Researcher: I have a nanobody and its target, a dinitrogenase iron-molybdenum cofactor biosynthesis domain-containing protein from Aquaspirillaceae.

Target: MHIALTCQNRRTLSAHAGRCRHFLLTDGERFRSVELDISQTLRESMQGGDWSSHPLAGIEVLITAGVGAGLVQGLARHGIRTVISAQSLPASALAEWLADPQGRAAGHPESIGGGGSHCHF

Starting nanobody: QVQLVESGGGSVQAGGSLRLSCAASGYTPSIAYIAWFRQAPGKGDERVAVIVISNGRSNYADSVKGRFTISQDNAKNTVYLQMNSLKPEDTALYYCASLSNDPDYGVEENWGQGTQVTVSS

Co-folded model of the target and the binder:
Amino acid sequence: MHIALTCQNRRTLSAHAGRCRHFLLTDGERFRSVELDISQTLRESMQGGDWSSHPLAGIEVLITAGVGAGLVQGLARHGIRTVISAQSLPASALAEWLADPQGRAAGHPESIGGGGSHCHF
Amino acid sequence: QVQLVESGGGSVQAGGSLRLSCAASGYTPSIAYIAWFRQAPGKGDERVAVIVISNGRSNYADSVKGRFTISQDNAKNTVYLQMNSLKPEDTALYYCASLSNDPDYGVEENWGQGTQVTVSS
């Protein structure tokens, strides 16, 4: 299972997955940091281009504090499930997902400061 | 930095029980989860159980559900794996791993060296 977590500012989950440039990638055992070029943000990449060459190609799950609905649908077309976490810290967000992978549904906050729930707005 | 030491391995007949311990030391308040992995001869690693340290939520591999129980004693900074109804196919090197929140890189992973479990018919 290949998972990406938004990690803007290198410390906390981002509420703005589309513009995020820093990600933690993992298969559940090993971790690496990835920094996207400005032209390769998820928002830019869903406007077109070849996803197969993208640095995040091959992920199955994206964990973020927030994400726009258009991006959720764009990622879904590439087989990527989006998970919204109420945790601000990446290891805590991954821990909760690993303990309950089926209890987290994709969604996005209506605006900045979206909820402390994995549910919907 | 977190250090992990496993104990409690040994030999047991099929149908028997063992309890493994994973003792954590160092920067333990930052730990988000502890997981147990096993590596059988000629097989890849399998994550058999995970526990979220903050709330005790847990999940299991299908191969061990109903037989293994992960638990924690936070006063001792120790996570346990209770293994019941052991089968010869449970024979493996068992090791624990932790994931911690890291202020500079988002996450820090740590691994123990493992404890051998041997289940004979």

How does the starting design sit?

Modeller: All structures and binding outcomes here are computed, not measured. Numbering is sequential along each chain, without an antibody scheme. The nanobody's CDR1 and CDR2 lie along a target helix, with Y33 against target L94, A95 and L98, and R57 in a salt bridge with target D100. In CDR3, N101 hydrogen-bonds to the start of that helix, while V107 covers target L24, F31, P90 and A91. Framework D45 sits near a like charge, target E29.

Researcher: What about Y33->W + V52->N? Both original residues rest on the helix, V52 at target A95.

Modeller: The pair is predicted to destabilize the complex severely, and no reliable pose emerges. A larger ring or a polar amide may suit this nonpolar surface poorly, but their effects can't be separated.

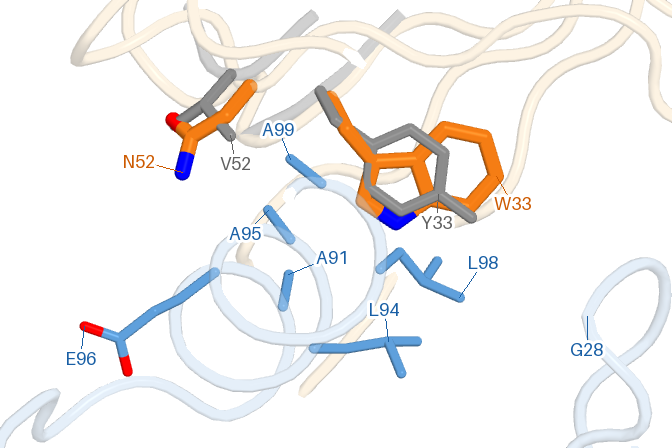
Y33->W + V52->N near target L94, A95 and L98, with old side chains gray, new ones orange and target residues blue. Throughout, dashed lines are the polar contacts of just the one model drawn; some don't hold up in repeat predictions, and the text doesn't count them.

Researcher: And S54->H in CDR2, where serine makes no consistent target contact?

Modeller: Predicted stability drops sharply. The histidine only grazes target E96, and binder Y33 loses target L94. These small differences don't explain so large an effect.

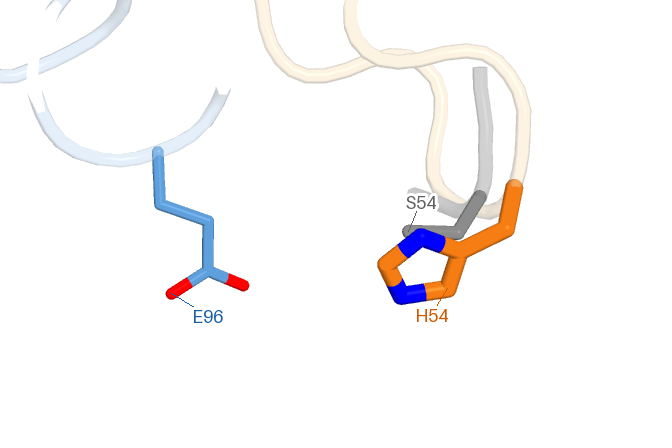
S54->H beside target E96.

Researcher: Take S58->T + N101->D. S58 brushes target A99, while N101 lies against target L89 and A91 and hydrogen-bonds to A91 and S92.

Modeller: This candidate is predicted to destabilize the complex greatly. T58 still brushes A99, and D101 keeps its partners, adding a bond to the S92 backbone. Elsewhere some contacts form, but binder N59 and G106 lose hydrogen bonds to the target backbone. The new charge may disturb how the loops sit, though neither change is isolated.

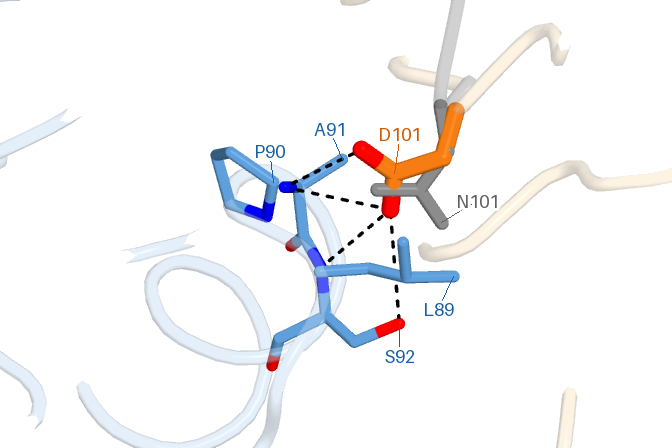
N101->D with target L89, P90, A91 and S92.

Researcher: What does G106->V do? This CDR3 glycine forms a backbone-to-backbone hydrogen bond with target R10.

Modeller: It is predicted to stabilize the complex and becomes the running best. Valine nestles against target C7, R10 and P90, taking over the P90 contact from binder V107. It probably fills space that glycine leaves empty, and that outweighs the lost hydrogen bond.

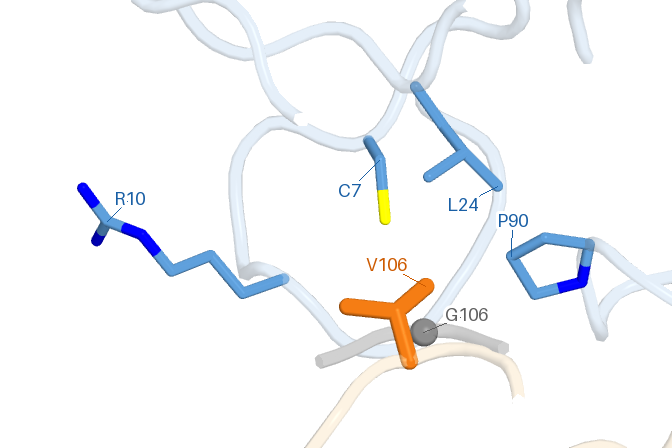
G106->V among target C7, R10, L24 and P90.

Researcher: With V106 in place, how about Y33->E, at the tyrosine lying across target L94, A95 and L98?

Modeller: The model predicts a far less stable complex and settles on no dependable pose. Burying a carboxylate against leucine and alanine would likely cost water contacts with little in return.

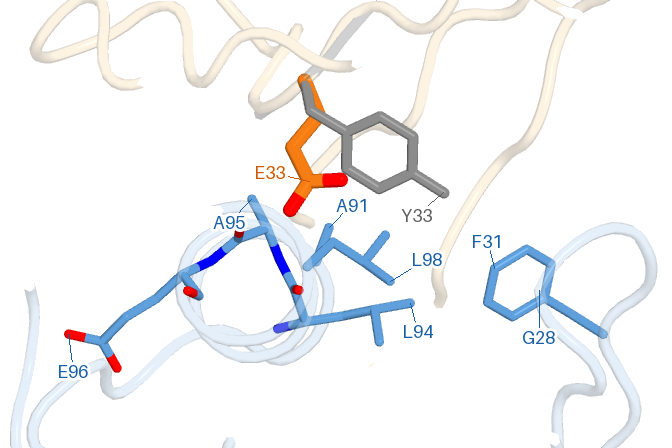
Y33->E laid onto the earlier design's pose, near target L94, A95 and L98.

Researcher: And V50->Y, where the CDR2 valine touches target L98?

Modeller: Strong destabilization is predicted, with the pose left uncertain. Tyrosine may simply be too large for the space beside the helix.

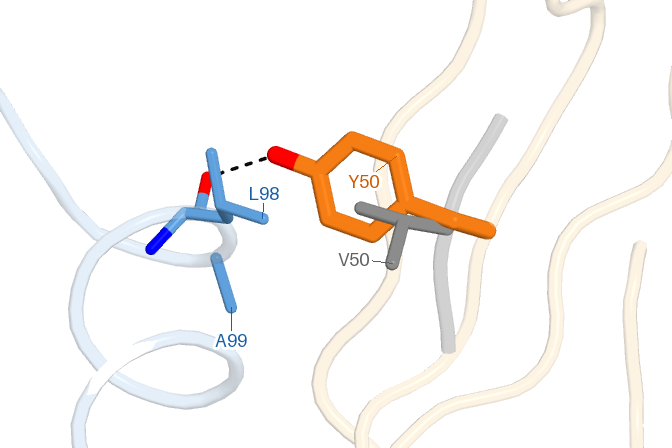
V50->Y near target L98 and A99.

Researcher: What about Y33->K, facing the same target L94, A95 and L98?

Modeller: That is also predicted to destabilize the complex heavily, without a trustworthy pose. Since both charges fare badly, the likely trouble is trading a broad ring for a charged chain on a nonpolar patch.

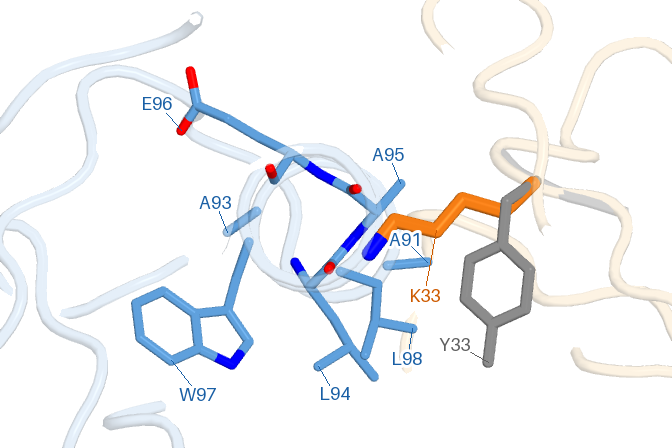
Y33->K laid onto the earlier design's pose, near target L94, A95 and L98.

Researcher: Consider Y33->I + N59->W. Y33 covers that patch, and N59 bonds to the backbone of target L98 and touches A99.

Modeller: Together they bring a steep predicted loss of stability and no clear pose. Isoleucine lacks tyrosine's reach, and tryptophan is far bulkier than asparagine. Either could be responsible.

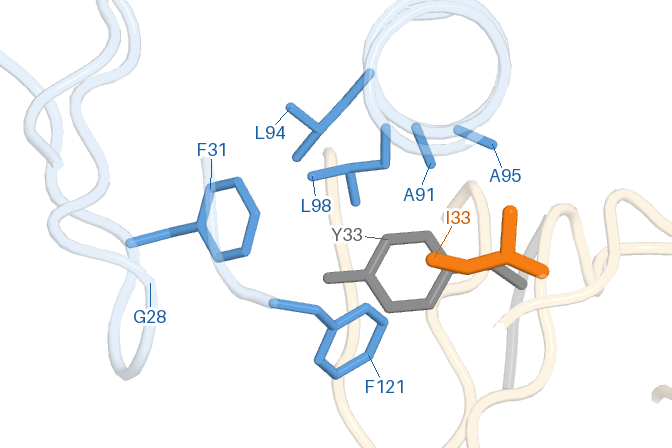
Y33->I near target F31, A91, L94, A95 and L98.

Researcher: How does V107->T fare? The valine now sits against target L24, F31 and A91.

Modeller: It is predicted to destabilize the complex by a wide margin. Threonine only skims L24 and F31. Its shape resembles valine's, so the probable cause is a hydroxyl replacing a methyl on a hydrophobic surface.

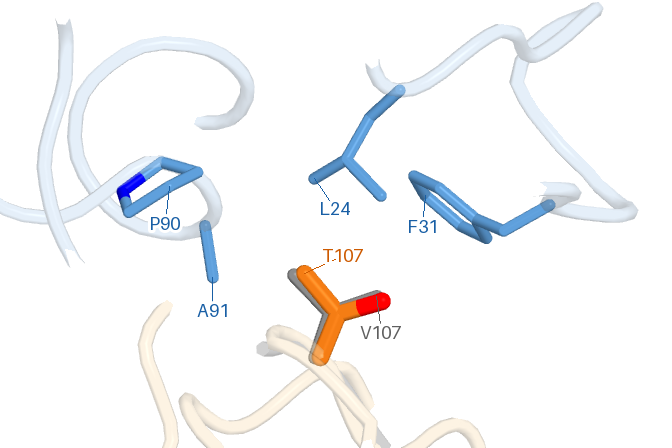
V107->T with target L24, F31, P90 and A91.

Researcher: And Y105->Q + E109->L in CDR3? Y105 has no lasting target contact, and E109 now leans on target F31.

Modeller: The prediction is a more stable complex, so both changes join the running best. Q105 makes no lasting contact either, while L109 meets the target's terminal F121. The pose shifts: binder Y33 gains F121, A32 gains S92 and F37 gains H120. Binder D45 leaves the like-charged target E29, while Y33 gives up L94 and V50 gives up L98. Hydrophobic packing around the target's tail plausibly helps, but neither change can be credited alone.

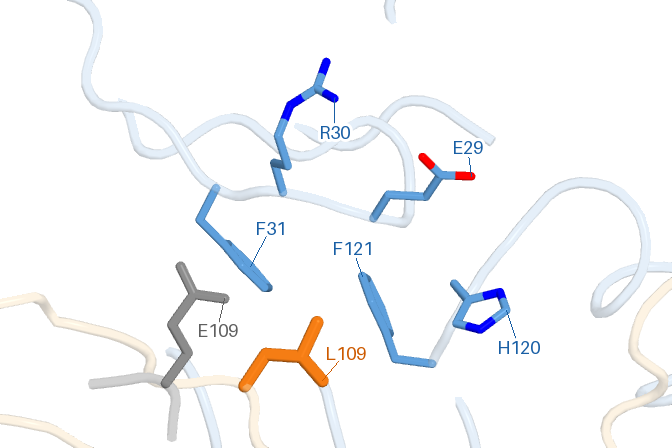
E109->L with target E29, F31, H120 and F121.

Researcher: In this pose, Y33 contacts target A95, L98 and F121 and bonds to the F121 backbone. What happens with Y33->Q?

Modeller: The complex is predicted to be much less stable. Glutamine keeps A95 and L98 and bonds to the A95 backbone, but loses F121. Binder F37 also loses target H120 and F121, and R47 loses its bond to F121. Tyrosine seems to help hold the tail as well as cover the helix.

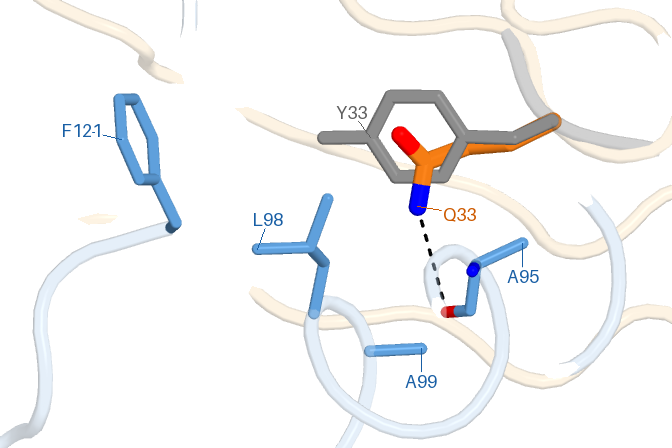
Y33->Q with target A95, L98, A99 and F121.

Researcher: What about N59->L + L109->S? N59 now touches target A99, P101 and I112, and L109 touches F121.

Modeller: A large destabilization is predicted. S109 still meets F121, but L59 makes only glancing contact with target L98 and A99, and binder V52, N55 and R57 all lose target E96. CDR2 appears to loosen, though the smaller side chain at 109 could also contribute.

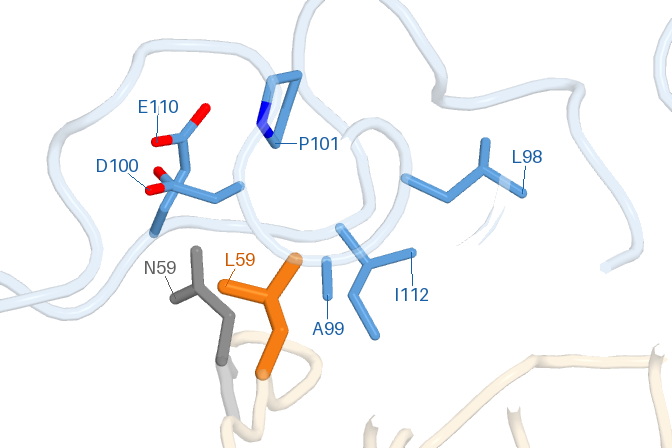
N59->L near target L98, A99, P101 and I112.

Researcher: What does S54->H do on the present running best, where serine just brushes target E96?

Modeller: Here it is predicted to stabilize the complex, and it is carried forward. Histidine lies against target Q87, S92 and E96 and hydrogen-bonds to E96. Binder N55 and R57 release E96, and R57 pairs with target D100 again. This same change fared far worse in the starting design, so the shifted pose probably brings the ring within reach of its partners.

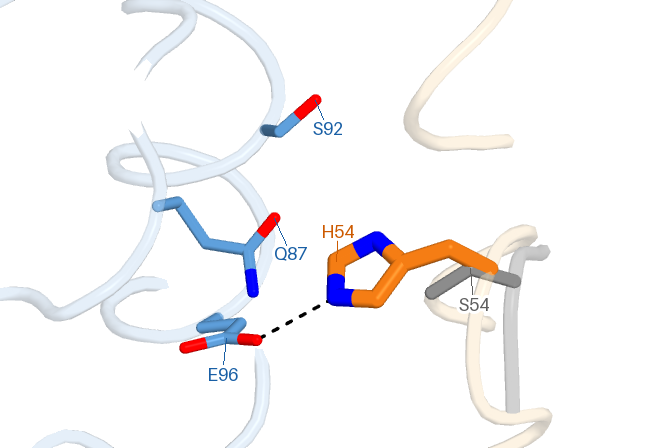
S54->H with target Q87, S92 and E96.

Researcher: And V107->P? The valine currently covers target L24, F31, P90 and A91.

Modeller: Proline is predicted to destabilize the complex. It keeps L24 and F31 but loses P90 and A91. The pose moves, with binder Y33 and F37 losing contacts to the target's tail and D45 returning near target E29. Proline is nonpolar, but its constrained backbone may reshape the loop.

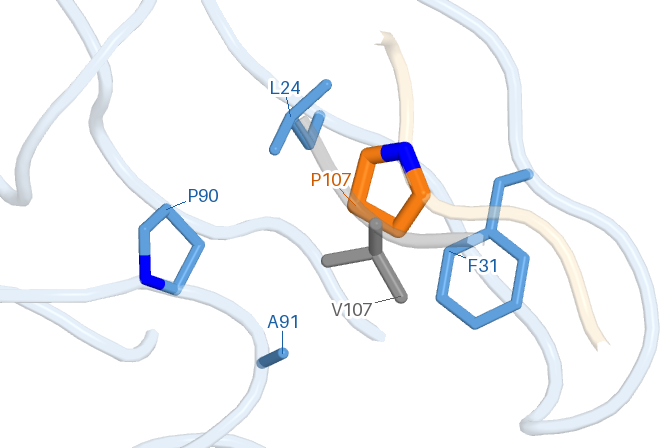
V107->P with target L24, F31, P90 and A91.

Researcher: How about N101->R? The asparagine still contacts target L89 and A91 and bonds to the A91 backbone and S92.

Modeller: Predicted stability falls steeply, and no convincing pose remains. A long, charged arginine probably can't reproduce those close hydrogen bonds at the start of the helix.

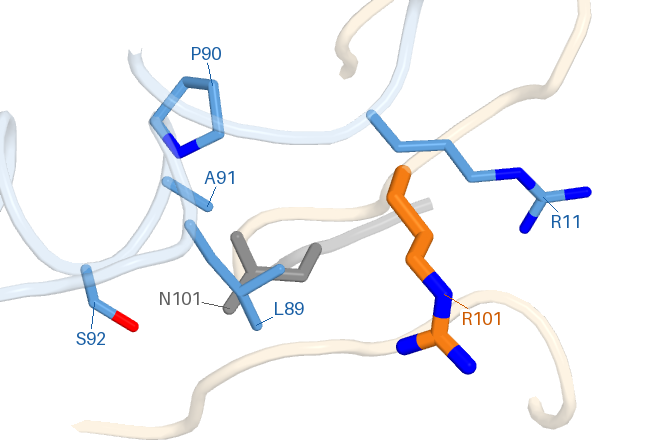
N101->R near target R11, L89, P90, A91 and S92.

Researcher: Which design comes out best overall?

Modeller: The one carrying S54->H + Y105->Q + G106->V + E109->L. It is predicted to form a far more stable complex than the starting design, with a confidently modelled interface.

Its sequence is: QVQLVESGGGSVQAGGSLRLSCAASGYTPSIAYIAWFRQAPGKGDERVAVIVIHNGRSNYADSVKGRFTISQDNAKNTVYLQMNSLKPEDTALYYCASLSNDPDQVVELNWGQGTQVTVSS

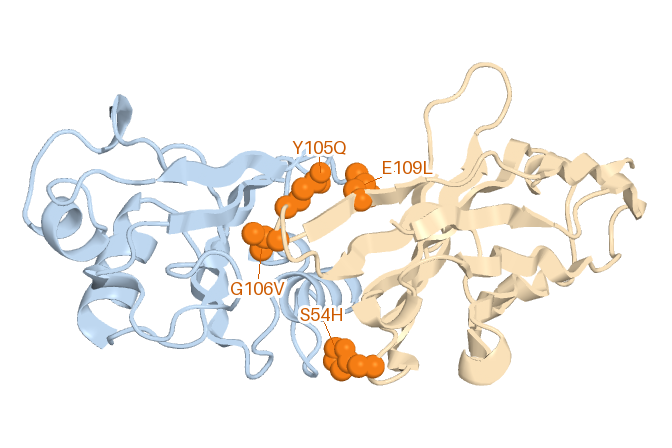
The whole final complex, with the target pale blue, the nanobody pale orange and side chains that differ from the start as orange spheres.

Researcher: So what does this target want from a binder?

Modeller: The predictions favor compact hydrophobic side chains at binder 106 and 107, with valines covering target C7, L24, F31 and P90. They favor tyrosine at 33, bridging the target's helix and F121, a residue that binder F37, R47, L99 and L109 also contact. Leucine at 109 is supported only alongside Q105.

Polar contacts matter along the helix: binder N101 bonds to target A91 and S92, N59 to the A99 backbone, and R57 pairs with D100. Histidine at 54 suits target E96, but is favored only in the shifted pose.

The predictions argue against charge or glutamine at binder 33, a bulky ring at 50, threonine or proline at 107, and arginine at 101. Replacements at 52, 58 and 59, and aspartate at 101, fare poorly only in pairs, so their individual effects remain uncertain.